# Reshaping a nanobody against ribonuclease VapC

The target is ribonuclease VapC from Salinarimonas.

Target sequence: METDGDLLDGTTAYLDANILIAFVERRHERLLGIVARARAGRISLVTSELTLAEVIVGPMRDGASELLSQYRELFSQPDLLDVAPVTRAVLERSGEIRAGDGVKLADAIHLATAEIAGCKVFLSSDRRIRPRAPMIRIGIEAVVDGR

Starting nanobody, numbered sequentially rather than by an antibody scheme: QVQLQESGGGLVQAGGSLTLSCAVSGLISSINLVGWFRQAPGKEREFVAAIRWNYESPYYTDSVKGRFTISRDNAKNTVFLQMNSLKPEDTAVYYCAAATRRRGNRLSKASGYDYWGQGTQVTVSS

All structures and binding outcomes here are computational predictions, and none has been measured.

## Step 1: N105S

Problem: How does the N105S variant stack up against the starting nanobody on predicted binding?

Solution: Behind it. In the binder's CDR3 loop, N105 hydrogen-bonds to the backbone of target L45 and L80. Serine bonds to target S44 instead, and is probably too short to make the original links. Binder R101 gains a backbone bond to target T12, but the starting design remains the best so far.

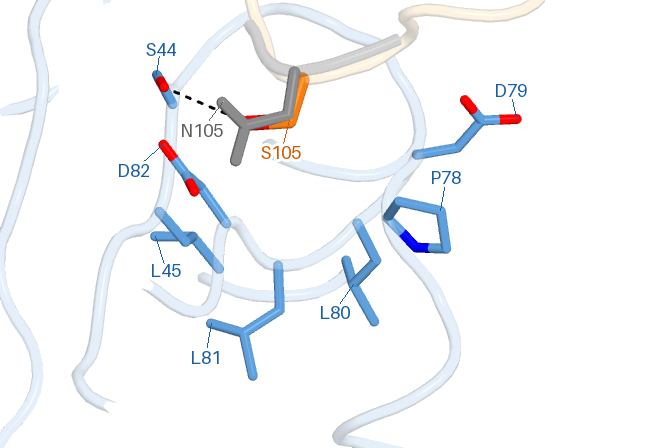
N105S beside target S44, L45 and L80, with the old side chain gray, the new one orange and target residues blue. The close-ups each come from a single predicted structure, whose polar contacts are dashed; only those that persist from model to model count as bonds in the text.

## Step 2: R106Y

Problem: Is R106Y expected to enhance or reduce affinity?

Solution: It is expected to reduce it. In CDR3, R106 hydrogen-bonds to the backbone of target A40 and rests against G41. Tyrosine still meets target G41, but leans on R39 and moves the bond to its backbone. These similar contacts do not clearly explain the loss. Arginine stays.

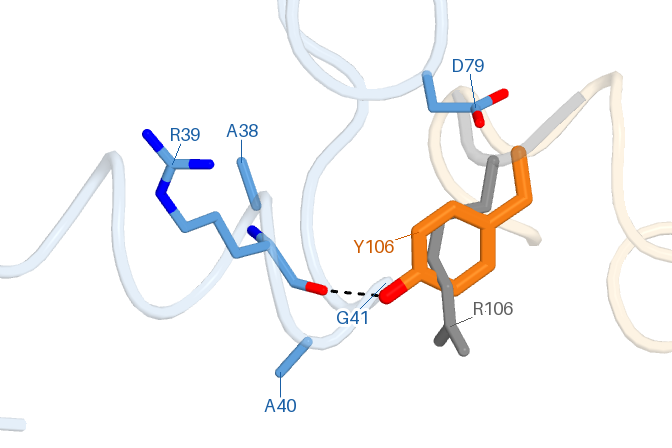
R106Y with target R39, A40 and G41.

## Step 3: Y55F

Problem: How would you characterise the modelled impact of Y55F on the bound state?

Solution: The bound state is stabilised. In the binder's CDR2 loop, Y55 lies against target D82, A84, P85 and A117. Phenylalanine gives up target D82, keeps the others and reaches V90 and I116. Shedding the hydroxyl plausibly lets the ring settle into this nonpolar patch. Although binder N105 loses touch with target D79, Y55F is carried forward.

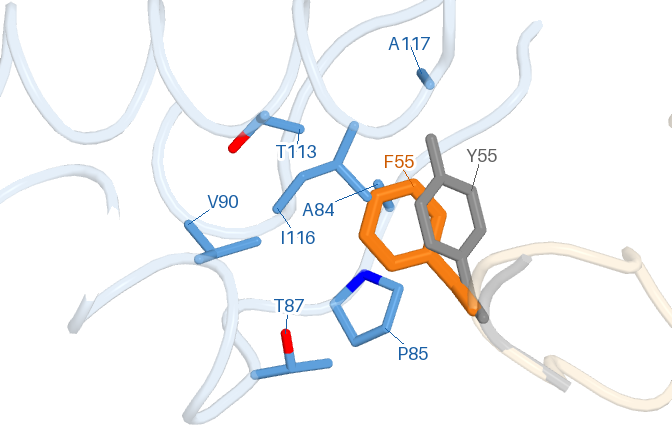
Y55F among target A84, P85, V90, I116 and A117.

## Step 4: R103L

Problem: True or false: R103L is predicted to make the nanobody a weaker binder.

Solution: True, it is predicted to be far weaker. R103 in CDR3 only grazes target G41, yet the leucine variant cannot be placed reliably on the target. Direct contacts do not explain this; perhaps the loop needs a charged or polar side chain here. The swap is dropped.

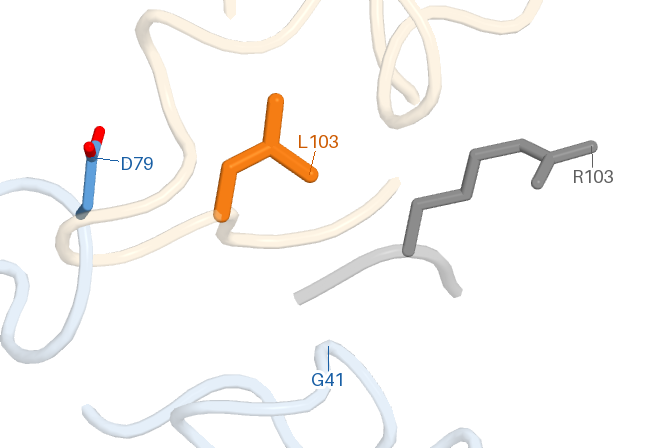
R103L laid onto the earlier design's pose, near target G41 and D79.

## Step 5: A110L

Problem: Does A110L represent an improvement in predicted binding?

Solution: No, it is about level with the best design so far. Neither alanine nor leucine at this CDR3 position makes lasting contact with the target. Elsewhere, binder N105 regains contact with target D79, while binder G104 loses its backbone bond to target G41. Alanine stays.

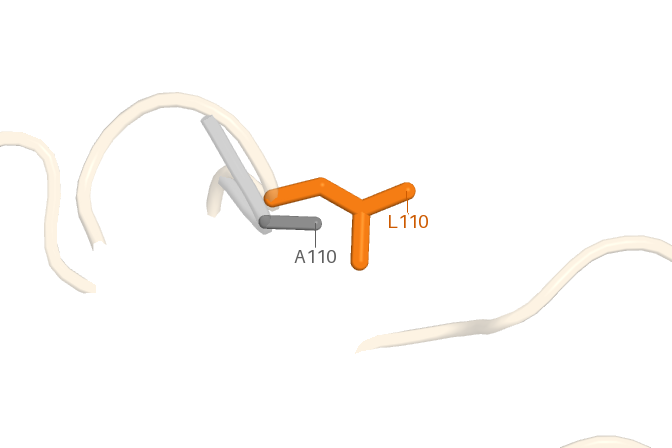
A110L, with no target residue close enough to be drawn.

## Step 6: N105I

Problem: Does N105I damage modelled binding to the target?

Solution: It does, severely. In the best design so far, N105 hydrogen-bonds to target S44 and the backbone of L45 and L80. With isoleucine, no dependable bound arrangement emerges. A branched hydrocarbon side chain cannot supply those bonds, which is a likely cause. Asparagine is retained.

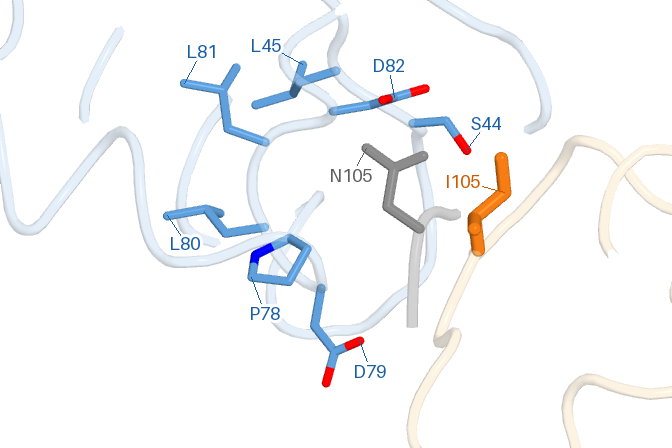
N105I with target S44, L45 and L80.

## Step 7: R52M

Problem: How does R52M compare with the best design so far on predicted binding?

Solution: It falls far behind. R52 in CDR2 forms a salt bridge with target D82 and a hydrogen bond to the backbone of target P78. Methionine still touches D82 but makes neither polar link, suggesting that bulk alone is insufficient. Binder F55 also slips from target V90, and binder R101 from target T12. Arginine stays.

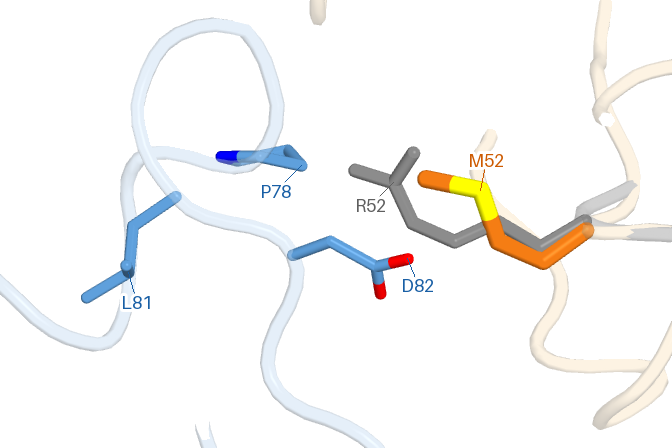
R52M beside target P78, L81 and D82.

## Step 8: L107K

Problem: Should we expect L107K to raise or lower affinity?

Solution: It is expected to lower it sharply. L107 in CDR3 rests on target P78 and bonds through its backbone to target D79. Lysine preserves these contacts and adds a salt bridge to target D82.

However, binder R52 loses its bond to target P78, and binder F55 loses target V90. Lysine may be competing with R52, which already pairs with D82, so a new salt bridge need not be a net gain. Leucine is kept.

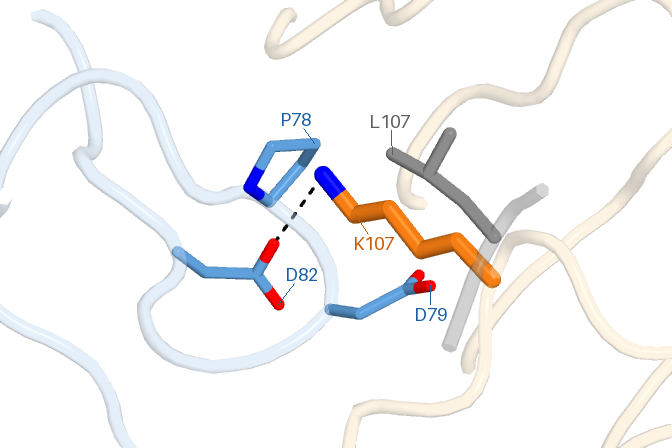
L107K with target P78, D79 and D82.

## Step 9: R102G

Problem: What does R102G do to the modelled bound state?

Solution: It stabilises it. R102 in CDR3 only brushes target G10 and G41, whereas glycine makes backbone hydrogen bonds to target T12 and S44. The backbone of binder R103 also bonds to target S44, and binder F55 reaches target T113. In exchange, binder R101 loses target T12 and binder G104 its bond to target G41.

Glycine's small size and flexibility may let the loop backbone lie closer to the target strands. R102G joins Y55F in the best design so far.

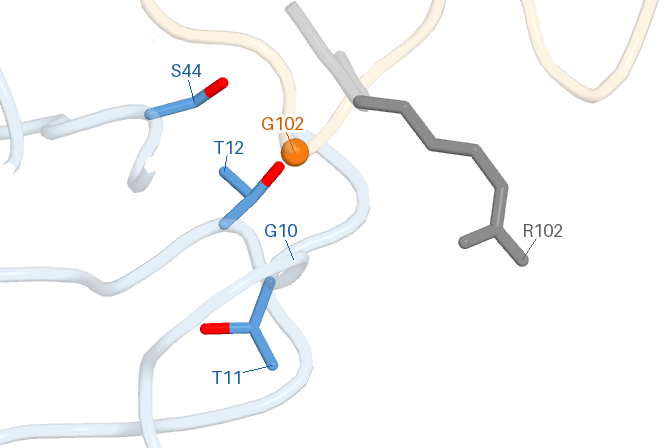
R102G near target G10, T12 and S44.

## Step 10: N105H

Problem: True or false: N105H weakens predicted binding.

Solution: True, and by a wide margin. Histidine touches target S44 and D79 but lacks asparagine's bonds to the backbone of target L45 and L80. Binder G102 also loses its bonds to target T12 and S44. Although polar, the ring probably has the wrong shape for this site. The swap is dropped.

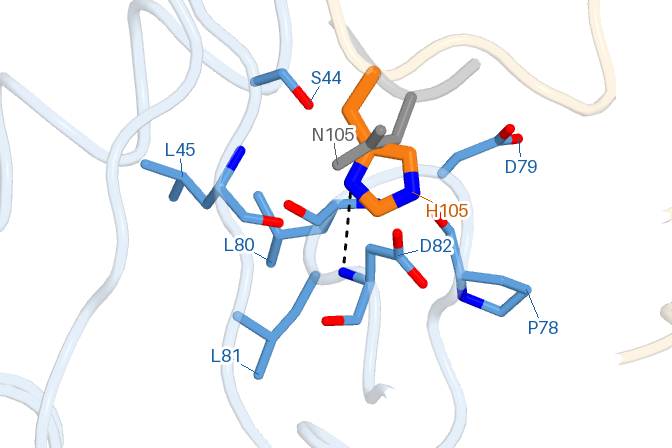
N105H among target S44, L45, D79 and L80.

## Step 11: A99I

Problem: Is the A99I variant an improvement in computed binding?

Solution: Yes, it is. Neither side chain at this position near the start of CDR3 holds a contact with the target. Binder N105 gains contact with target L80, while binder R106 leaves target G41. The larger nonpolar residue may brace the loop, though the contacts do not establish a cause. A99I is carried forward with Y55F+R102G.

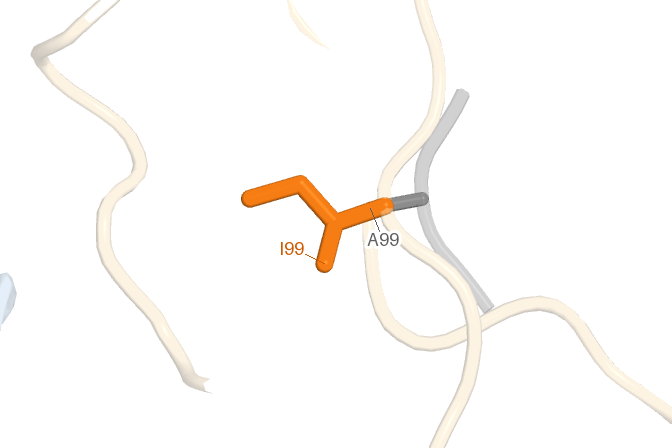
A99I, with no target residue near enough to be drawn.

## Step 12: F55S

Problem: Does F55S harm predicted binding?

Solution: It does. Binder F55 spans target A84, P85, V90, T113, I116 and A117, of which serine retains only P85. Neighbouring binder N54 also loses its hold on target A117. A small polar side chain presumably leaves this largely hydrophobic patch uncovered. Phenylalanine stays.

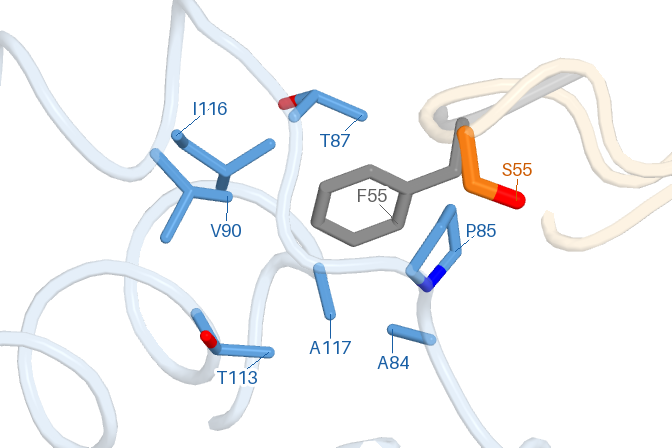
F55S with target P85, V90, T113, I116 and A117.

## Step 13: Y59P

Problem: Where does Y59P stand against the best design so far on predicted binding?

Solution: Far behind it. Y59 in CDR2 lies against target P78, and the proline variant yields no trustworthy placement. Aromatic rings pair well with proline, so losing that contact may matter. Proline in the binder also removes a backbone hydrogen-bond donor and could distort the local fold. Tyrosine is kept.

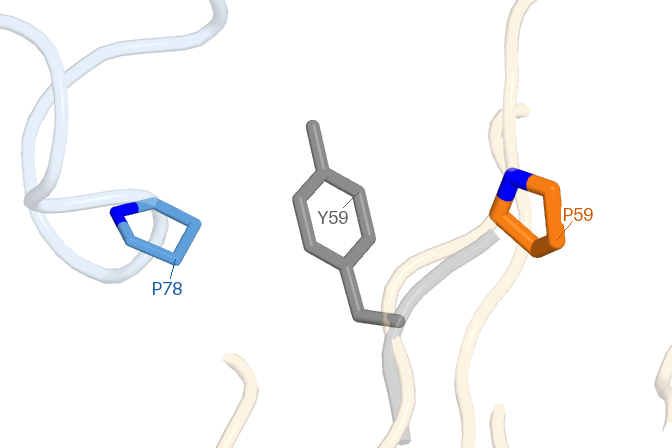
Y59P laid onto the earlier design's pose, beside target P78.

## Step 14: N105T

Problem: Is N105T expected to be affinity-enhancing or affinity-reducing?

Solution: It is expected to be strongly reducing. Like serine, threonine bonds to target S44 and misses the backbone of L45 and L80, again suggesting insufficient reach. Backbone bonds from binder G102 to target S44 and from binder R106 to target D79 also disappear. Asparagine stays.

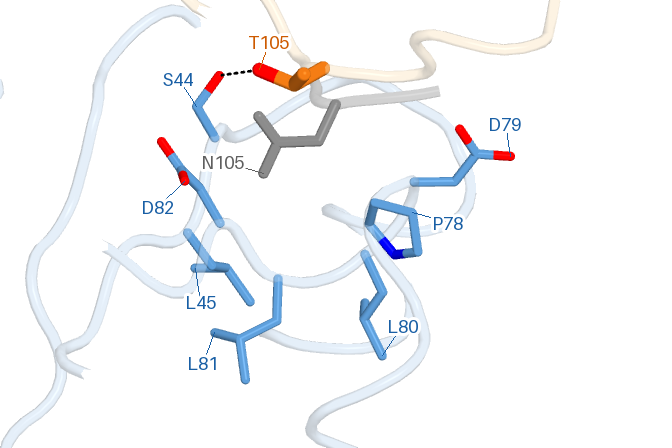
N105T beside target S44, L45, D79 and L80.

## Step 15: F55E

Problem: How would you describe the predicted effect of F55E on the bound state?

Solution: The bound state is greatly destabilised. Phenylalanine covers the target patch around P85, V90 and I116, whereas the glutamate variant has no reliably modelled position. Burying a negative charge among nonpolar side chains is costly, which probably explains the result. The swap is dropped.

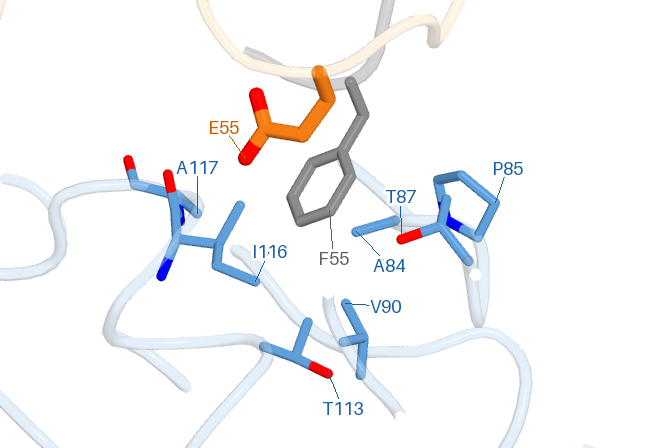
F55E with target A84, P85, V90 and I116.

## Step 16: R103W

Problem: True or false: R103W gives a weaker binder in the predictions.

Solution: True, it is predicted to be much weaker. Tryptophan keeps arginine's backbone bond to target S44 and adds contact with target D82. Meanwhile, binder R52 loses its bond to target P78, and binder N54 loses target A117. The bulky ring may displace CDR2, and the result with leucine also suggests that hydrophobic residues suit this position poorly. Arginine stays.

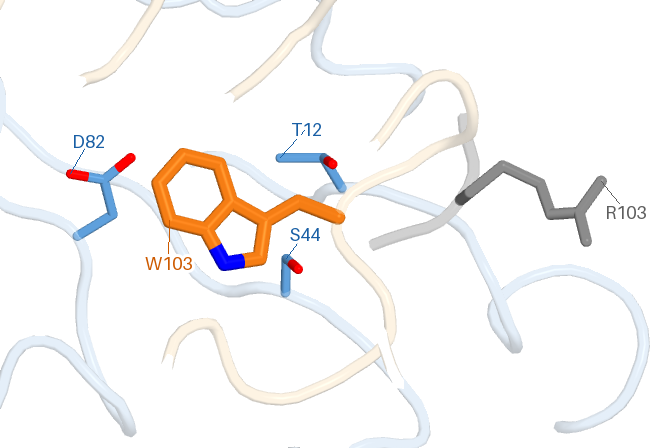
R103W, with the old binder laid onto the new pose, near target T12, S44 and D82.

## Step 17: G102N

Problem: Does G102N improve predicted binding?

Solution: No, it is a large regression. Asparagine touches target G10, but the backbone bonds from binder positions 102 and 103 to target S44 vanish, and binder R101 bonds there instead. As with the original arginine, a side chain here seems to obstruct the close fit that glycine allows. Glycine is retained.

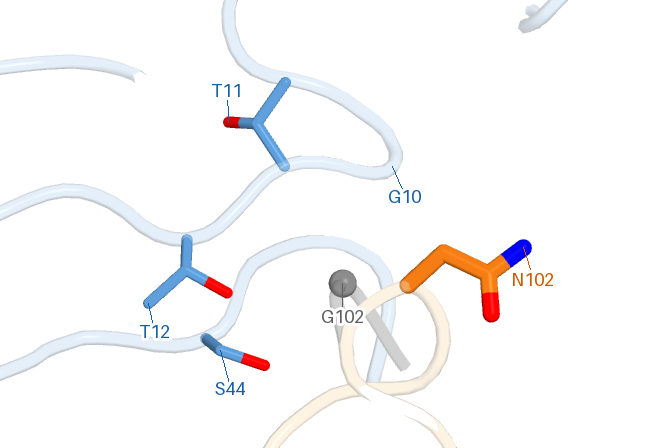
G102N beside target G10, T12 and S44.

## Step 18: R52H

Problem: Does R52H damage computed binding to the target?

Solution: It does. Histidine remains against target D82 but lacks arginine's salt bridge and its bond to the backbone of target P78. Binder N54 also loses target A117. Shorter and mostly neutral, histidine probably shares methionine's inability to provide both charge and reach. Arginine is kept.

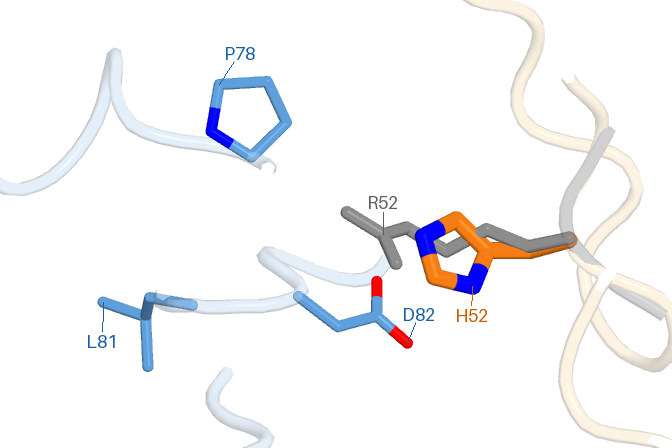
R52H with target P78, L81 and D82.

## The resulting design

The best design overall is Y55F+A99I+R102G. It is predicted to bind far better than the starting nanobody, and its interface is modelled with confidence.

Final sequence: QVQLQESGGGLVQAGGSLTLSCAVSGLISSINLVGWFRQAPGKEREFVAAIRWNFESPYYTDSVKGRFTISRDNAKNTVFLQMNSLKPEDTAVYYCAAITRGRGNRLSKASGYDYWGQGTQVTVSS

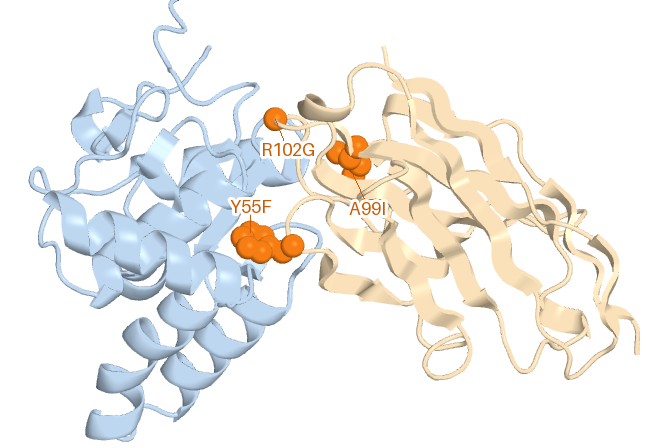
The whole final complex, with the target pale blue, the binder pale orange and the Y55F+A99I+R102G side chains as orange spheres.

## What does this target want from a binder?

In CDR2, the predictions favor phenylalanine at 55, a nonpolar ring covering the target patch around P85, V90 and I116, with binder N54 bonding to the target backbone alongside. They favor arginine at 52 to engage target D82 and P78, and keeping tyrosine at 59 against that same proline.

In CDR3, they favor a close backbone fit. Glycine at 102 appears to let binder residues 102 to 104 bond to target S44, while binder residues 106 to 108 bond to target D79 and binder L107 rests on target P78. Between these stretches, asparagine at 105 reaches the backbone of target L45 and L80 and outperforms every replacement tried. Isoleucine at 99 helps, apparently indirectly.

The predictions argue against small polar or acidic residues at binder position 55, losing the charge at 52, proline at 59, a side chain at 102, hydrophobic residues at 103 and tyrosine at 106. They also disfavor extra contacts with target D82, as from lysine at 107 or tryptophan at 103, that come at the expense of existing CDR2 contacts.